# A minibinder on the helical surface of a Bacteroidota sigma factor

The target is an RNA polymerase sigma factor from Bacteroidota, possibly a single domain of it: MTFTEAFEAYHQQAFRLAYRILGSREEAEDAVQDVFLTIWRLWGKYDQKRNFKSWMMKILVNRCIDRLRHQKNLFFDTTENPGTVKTTIARESTPDQVLENQQLADYVKSLSALLPPKQKVVFVLRDLENYEMEEIAILTGMPMNIIKQHLYLARKFIRERMRKQ

The starting binder is a 63-residue miniprotein: DDEYEEIIKEVEKRMKTNKVDSSLYPPILYYAARAYKYRGMSKEAVLEAVDKLIKIIKEIKEQ

Backbone model:
């Protein structure tokens, strides 16, 4: 498989996952481009016996964690809902309607944006993208007990915020 | 869209002039197309972003 064939086969999957993690089309497109430049640079060292998708997704997940850390540092001294944009979105949607229809998934995604980076990534992979726990461990490099702790904390945070609605 | 076609032709010209590896043409063109069509970037902004990518690629090749 050539680099160009790998790009054609996998860039859309990479974008969809990056978008679910980062929540911004611009950030997701930049992350995918950075991932494929990294893969291109390393292509001569890529072992064709290795699963390409697993290798690419590991690079992507680590890049997304790094990008989320930059976002969190920008909002360190603010509330969980920084800026008027999120307030405006909440004002345009009624809480009951969001909880009672297909907009519930969008509300859960907005709450997941408030999670610490590693908790957000594990929550997205497990609860939104249905990755198996063993695969999450491979992609993130986290021990299984740490993944379970992050899931517990993420689910607790989201459940508590939904009860206040 | 005439402006879109101008952007694609200009991106291709810059990649050729800078001797960018042909395996990178699809990802660079894809990025430029989405920057224009879905991010609403101006022609000048798209070309500036592509120039930055080309500089990064050249630096990688010179390592």
């Amino acid at each position: 498989m050539t680099f160009t064939e790998a790009f054609e086969a996998y860039h859309q999957q990479a974008f969809r996952l990056a978008y679910r993690i980062l929540g911004s089309r611009e950030e997701a497109e930049d992350a995918v481009q950075d991932v494929f430049l990294t893969i291109w640079r390393l292509w001569g060292k890529y072992d064709q016996k290795r699963n390409f998708k697993s290798w690419m997704m590991k690079i992507l997940v680590n890049r997304c964690i790094d990008r989320l850390r930059h976002q969190k540092n920008l909002f360190f001294d603010t509330t969980e809902n920084p800026g008027t944009v999120k307030t405006t979105i909440a004002r345009e949607s009624t809480p009951d309607q969001v909880l009672e229809n297909q907009q519930l998934a969008d509300y859960v995604k907005s709450l997941s944006a408030l999670l610490p980076p590693k908790q957000k990534v594990v929550f997205v992979l497990r609860d939104l993208e249905n990755y198996e726990m063993e695969e999450i461990a491979i992609l993130t490099g986290m021990p299984m007990n740490i993944i379970k702790q992050h899931l517990y904390l993420a689910r607790k945070f989201i459940r508590e915020r939904m009860r206040k609605q | 869209d005439d402006e879109y076609e101008e952007i694609i032709k200009e991106v291709e010209k810059r990649m050729k002039t800078n001797k960018v590896d042909s395996s990178l043409y699809p990802p660079i063109l894809y990025y430029a197309a989405r920057a224009y069509k879905y991010r609403g970037m101006s022609k000048e902004a798209v070309l500036e972003a592509v120039d930055k990518l080309i500089k990064i690629i050249k630096e990688i090749k010179e390592q």

## The site

The binder lies against a helical surface of mixed character. The target's Phe3, Phe7, Leu37 and Trp40 offer nonpolar contact, while its Glu26, Glu29, Asp30 and Asp34 form an acidic stretch around Gln33, flanked by Arg25 and Arg41. The binder's helix 2 runs from target Phe7 toward the acids, and its helix 3 covers Leu37 and Trp40.

All structures and binding effects described here come from prediction, with no laboratory measurement behind them. Every substitution is in the binder, and each design is compared with its parent, the best design up to that point.

## Helix 3 and the near end of helix 2

The first design changes Ile56 to Leu in helix 3, where isoleucine only grazes target Leu37. Computed binding is essentially unchanged, and the parent stays. Leucine settles against Leu37, but the binder's Ile60 loses contact with target Trp40, so the small gain and loss may cancel.

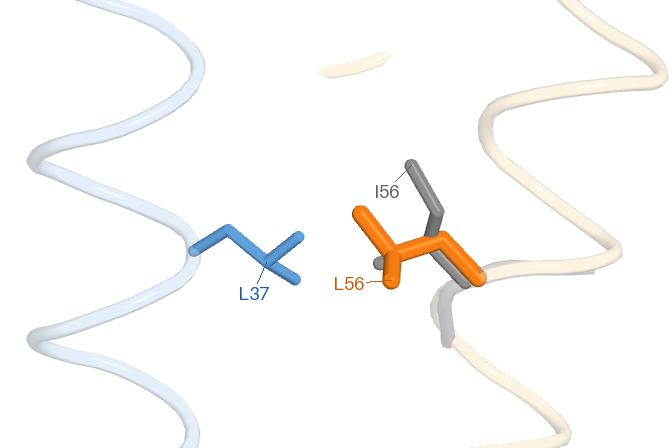
Ile56 to Leu beside target Leu37, with the old side chain in gray, the new one in orange and target residues in blue. These views use one predicted model apiece and draw its polar contacts as dashes; the text counts only contacts that most of the models share.

The next design takes the same marginal contact with target Leu37 and changes Ile56 to Arg. It is predicted to bind better and becomes the parent. Arginine forms a salt bridge with target Asp34, and the binder's Pro26 gains contact with target Thr4. A long cationic side chain probably suits this position because it reaches a carboxylate that a hydrocarbon cannot use.

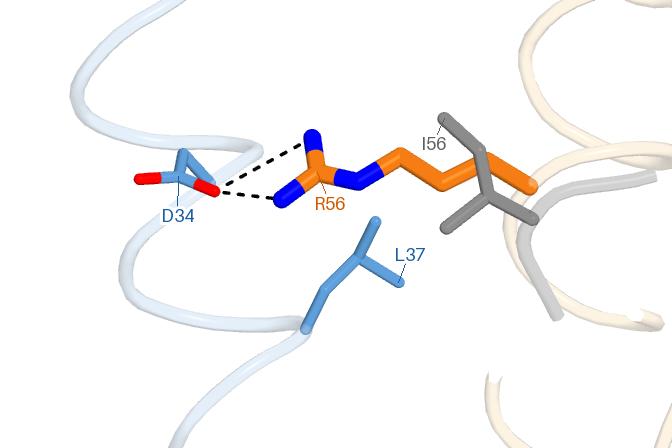
Ile56 to Arg, with target Asp34 and Leu37.

In helix 2, Pro26 now rests on target Thr4 and Phe7. When Pro26 is changed to Met, the modelled interface deteriorates. Methionine keeps Phe7 and reaches target Glu8 in place of Thr4. The binder's Arg39 gains contact with target Arg25, but its Ser23 loses a backbone hydrogen bond to Thr4, and its Ile60 leaves target Trp40. The compact proline ring may let this end of the helix sit closer.

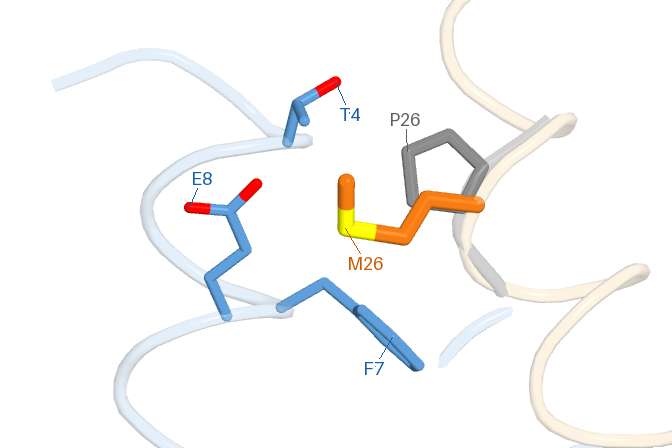
Pro26 to Met, with target Thr4, Phe7 and Glu8.

Arg56 to Lys alters the residue paired with target Asp34. The substitution is computed to be about neutral, and arginine is retained. Lysine preserves the salt bridge and also lies against target Leu37, which suggests that positive charge matters more here than the shape of the group carrying it.

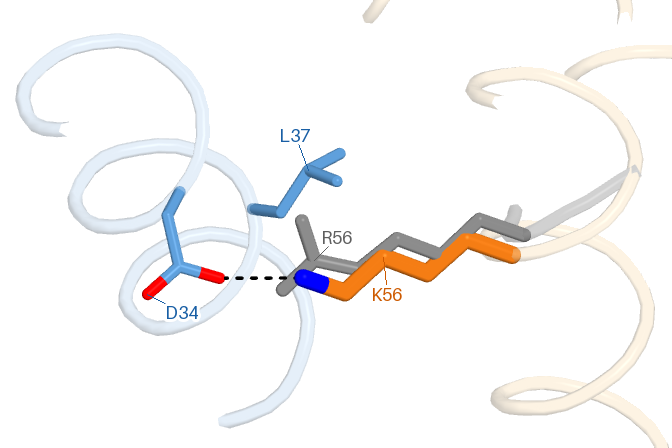
Arg56 to Lys, with target Asp34 and Leu37.

## The tryptophan patch and the acidic stretch

One design combines Asp21 to Leu, in the loop before helix 2, with Ile60 to Glu, in helix 3. Both original residues touch target Trp40, and Ile60 also meets target Arg41. Computed binding goes down sharply, and the model no longer places the binder with confidence. Disturbing both sides of the tryptophan patch may be responsible, but the design cannot separate the substitutions.

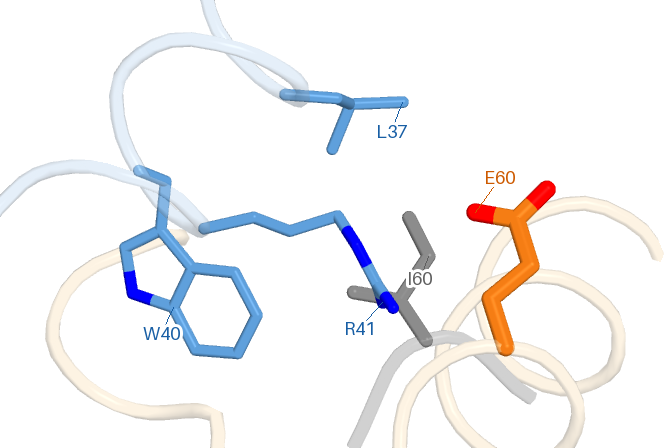
Ile60 to Glu, one of this design's two substitutions, with target Leu37, Trp40 and Arg41.

Ile60 to Ala, made alone, shortens the side chain lying across target Trp40 and Arg41. This is predicted to destabilize the complex. Alanine still touches Arg41 but no longer reaches Trp40, and the binder's Pro26 loses target Thr4. The position seems to need enough nonpolar bulk to cover the indole ring.

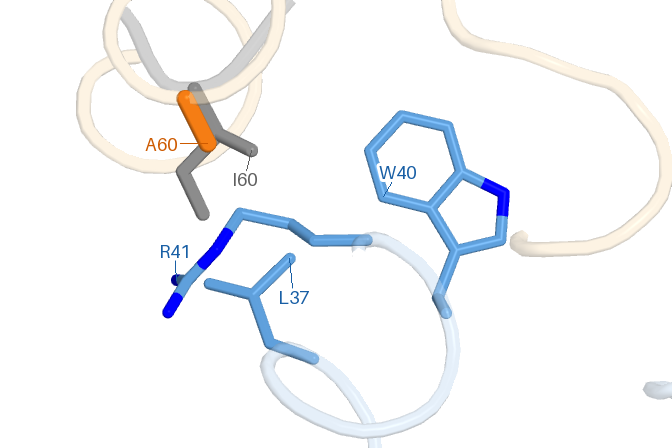
Ile60 to Ala, with target Leu37, Trp40 and Arg41.

Pro27 to Thr and Arg39 to Ile act on opposite ends of helix 2. Pro27 sits against target Phe3 and Phe7, while Arg39 forms salt bridges with target Glu26 and Glu29. The pair is computed to be strongly unfavorable, leaving no reliable binding arrangement. Threonine brings a hydroxyl to an aromatic patch and isoleucine cannot pair with acids, so either could contribute.

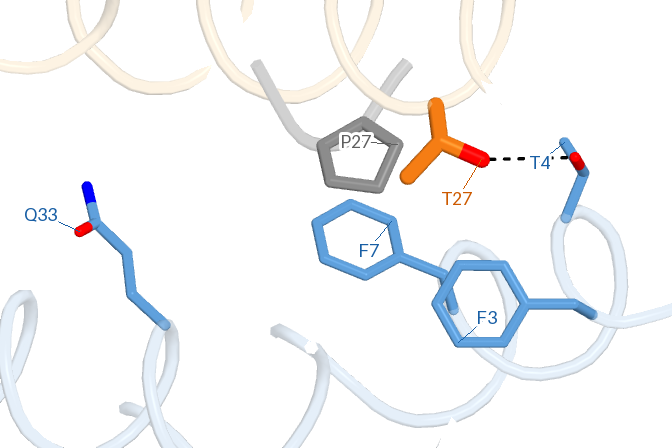
Pro27 to Thr, one of this design's two substitutions, with target Phe3, Thr4, Phe7 and Gln33.

Arg34 to Glu reverses the charge of a helix 2 residue that forms a salt bridge with target Glu29. Predicted binding hardly moves, and the parent is kept. Glutamate pairs with target Arg25 instead, while lying close to the like charge of Glu29. A few packing contacts appear elsewhere, and the binder's Tyr31 loses its hydrogen bond to target Asp30. Between oppositely charged neighbors, either sign probably gains a partner and pays a penalty.

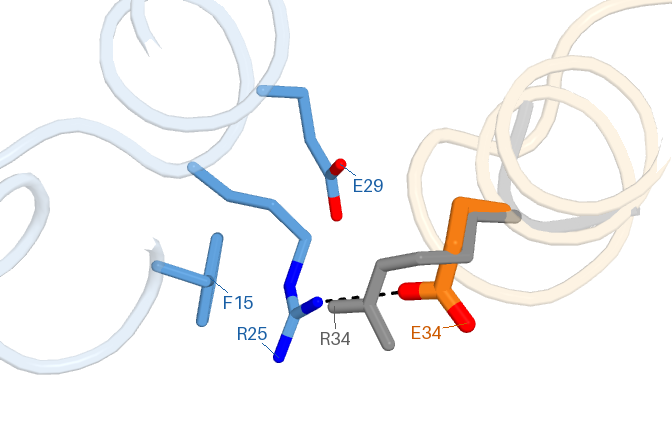
Arg34 to Glu, with target Phe15, Arg25 and Glu29.

Asp21 to Gly removes the loop side chain that leans on target Trp40. The design is predicted to bind much worse. Glycine makes no lasting contact with the target, yet the other contacts persist, so they hardly explain the size of the drop. Aspartate may also steady the start of helix 2, a job that neither glycine nor the earlier leucine would do in the same way.

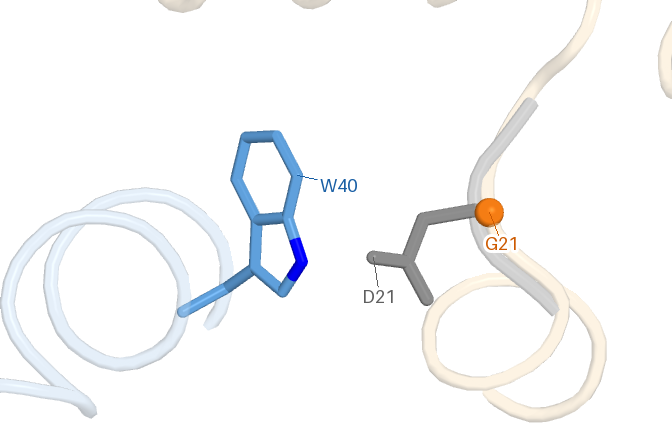
Asp21 to Gly, with target Trp40.

Arg39 to Lys is next, together with Leu53 to Lys in helix 3. Arg39 bridges target Glu26 and Glu29, and Leu53 contacts target Leu37. The modelled interface deteriorates markedly. Lys39 keeps the Glu29 salt bridge but loses the one to Glu26, and Lys53 merely brushes target Gln33. The binder's Ile60 picks up Leu37, while its Tyr31 loses the bond to target Asp30. Reduced charge pairing and lost nonpolar packing are both plausible causes.

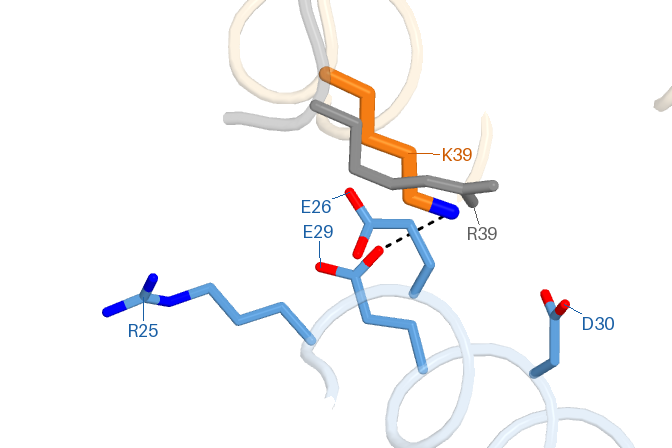
Arg39 to Lys, one of this design's two substitutions, with target Arg25, Glu26, Glu29 and Asp30.

## The middle of helix 2 and the helix 3 contacts

Tyr30 to Thr replaces a ring that lies on target Phe7 and His11. The computed effect is negligible, and tyrosine stays. Threonine maintains contact with Phe7 and gives up His11, which therefore seems to contribute little.

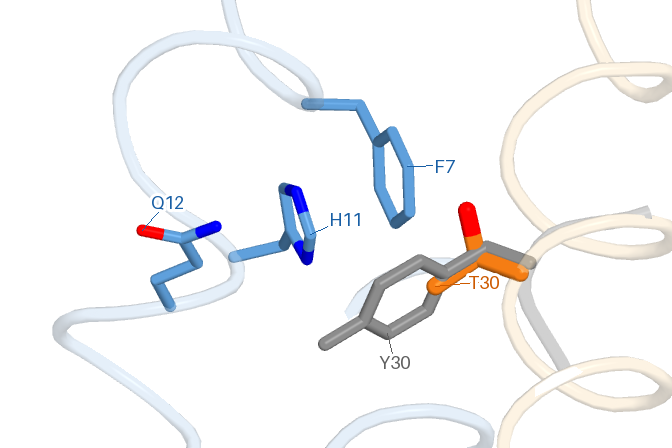
Tyr30 to Thr, with target Phe7, His11 and Gln12.

Pro27 to Leu revisits the residue against target Phe3 and Phe7. Computed binding goes up, and this design becomes the parent. Leucine itself contacts only Phe7, but its neighbors rearrange. The binder's Tyr31 takes over from Pro26 on Phe7 and trades its hydrogen bond to target Asp30 for one to the backbone of target Gln33. The binder's Ile60 also gains target Leu37. A moderately sized, helix-favoring aliphatic residue may seat the whole helix better.

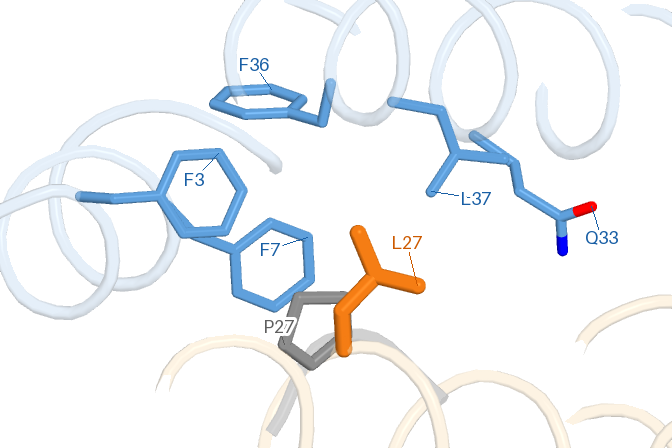
Pro27 to Leu, with target Phe3, Phe7, Gln33, Phe36 and Leu37.

Leu27 to Gln and Tyr31 to Gln are then made together. Leu27 touches target Phe7, and Tyr31 spans target Phe7, Glu29 and Gln33, with its bond to the Gln33 backbone. The combination is predicted to destabilize the complex severely. Gln27 remains on Phe7, which the binder's Pro26 regains, but Gln31 scarcely reaches Glu29 and Gln33. Flexible amides are probably poor replacements for nonpolar surface here, although the share of each is unknown.

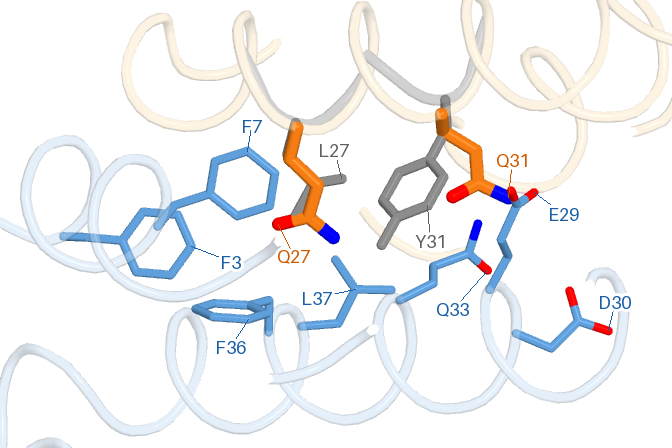
Leu27 to Gln and Tyr31 to Gln, with target residues including Phe7, Glu29 and Gln33.

In this parent, Arg56 both pairs with target Asp34 and lies along target Leu37. Changing Arg56 to Met is computed to be unfavorable. Methionine has no salt bridge and only slight contact with Leu37. Length without charge appears insufficient, in keeping with the earlier leucine and lysine.

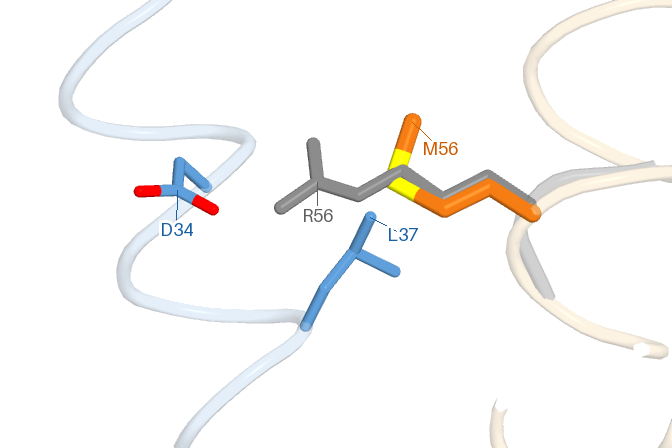
Arg56 to Met, with target Asp34 and Leu37.

Arg56 to Gly strips away the same side chain from target Asp34 and Leu37. Computed binding goes down. Glycine has no steady partner, and the binder's Tyr31 loses both target Glu29 and its bond to the Gln33 backbone. The missing charge pair is the likely cause, perhaps compounded by glycine's low helix propensity.

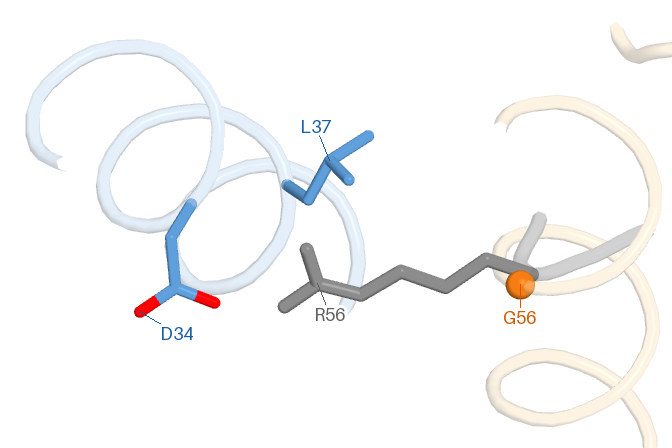
Arg56 to Gly, with target Asp34 and Leu37.

Another design joins Arg34 to Lys with Leu53 to His. Arg34 forms a salt bridge with target Glu29, and Leu53 rests on target Gln33 and Leu37. It is predicted to bind far worse. Lys34 touches Glu29 without the bridge, and His53 keeps only Gln33. The binder's Leu27 and Pro26 gain contacts, but its Tyr31 loses target Phe7, Glu29 and the backbone bond. Since position 34 tolerates even a charge reversal, suspicion falls on position 53, though that substitution is never tested alone.

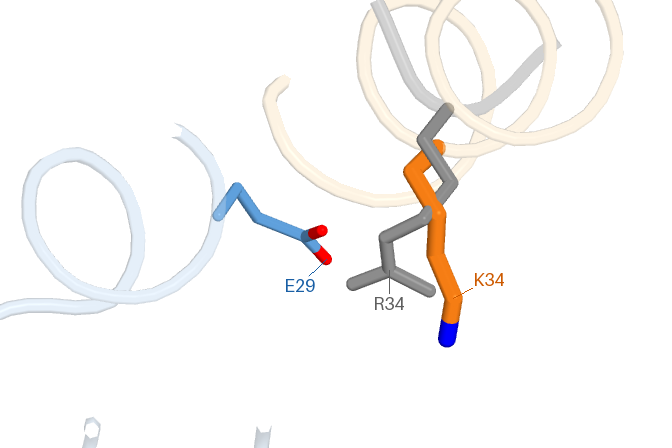
Arg34 to Lys, one of this design's two substitutions, with target Glu29.

Leu27 to Phe with Tyr31 to Leu swaps the places of aromatic and aliphatic side chains. The original residues share target Phe7, and Tyr31 also engages target Glu29 and Gln33. The modelled interface deteriorates greatly. Phe27 spreads over target Phe7, Gln33, Phe36 and Leu37, whereas Leu31 retains only Gln33 and has no hydroxyl for the backbone bond. The binder's Arg34 also loses its packing against Glu29. The larger ring may crowd the site, or the tyrosine may be missed; either way, broader contact at position 27 does not rescue the design.

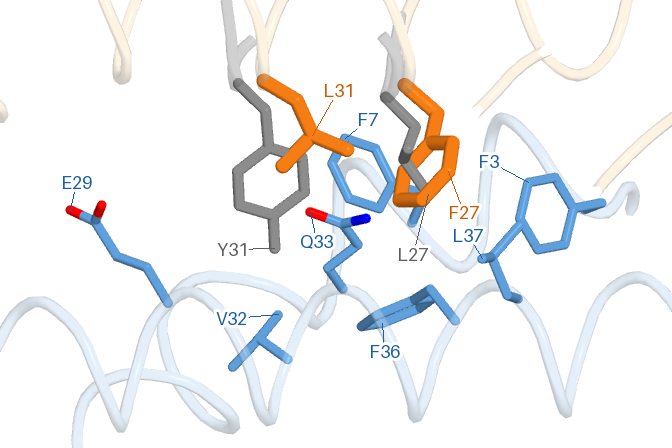
Leu27 to Phe and Tyr31 to Leu, with target residues including Phe7, Glu29, Gln33, Phe36 and Leu37.

## The far end of helix 2

Ala35 to Tyr and Tyr38 to Thr alter two residues with no steady target contact in the parent. The modelled interface improves, and both are carried forward. Tyr35 hydrogen bonds to target Gln33, while Thr38 just grazes target Arg25. The binder's Tyr31 adds a bond to the backbone of target Glu29, and its Arg39 gains a bond to the target Glu26 backbone and a salt bridge with target Asp30. This richer polar network probably outweighs the loss of Tyr31 from target Phe7 and of Arg56 from target Leu37. Neither substitution can take the credit alone.

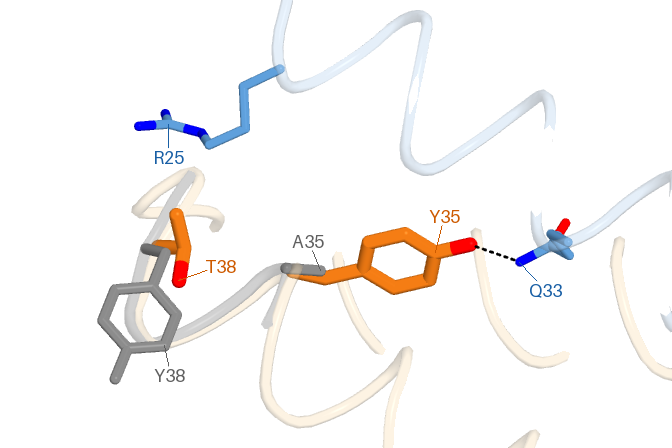
Ala35 to Tyr and Tyr38 to Thr, with target Arg25 and Gln33.

## The resulting complex

That design is the best overall, carrying Pro27 to Leu, Ala35 to Tyr, Tyr38 to Thr and Ile56 to Arg. Its interface is confidently modelled, and it is predicted to bind far better than the starting binder.

Final sequence: DDEYEEIIKEVEKRMKTNKVDSSLYPLILYYAARYYKTRGMSKEAVLEAVDKLIKRIKEIKEQ

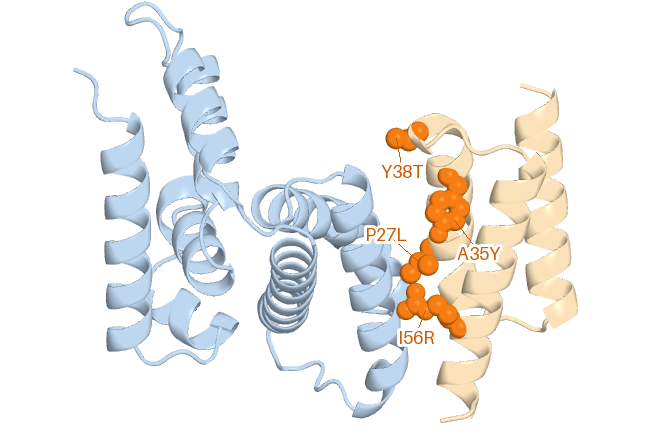
The final complex, with the target in pale blue, the binder in pale orange and the side chains that differ from the start as orange spheres.

## What the target asks of a binder

The predictions favor nonpolar cover for the target's aromatic residues and Leu37. On the binder, that means proline at 26, leucine at 27, and Leu53 and Ile60 in helix 3, alongside the unvaried Leu24 and Ile57. Asp21 is best kept beside target Trp40.

Toward the acids, they favor arginine or lysine at binder position 56, paired with target Asp34, and arginine at 39. Tyrosines at 31 and 35 supply hydrogen bonds around target Gln33, the latter tested only with Thr38. Binder positions 30 and 34 are more forgiving, accepting threonine and glutamate respectively.

The predictions disfavor glycine at 21, methionine at 26, alanine at 60 and an uncharged residue at 56. Replacing Tyr31, Arg39 or Leu53 also looks risky, though that evidence comes only from paired substitutions.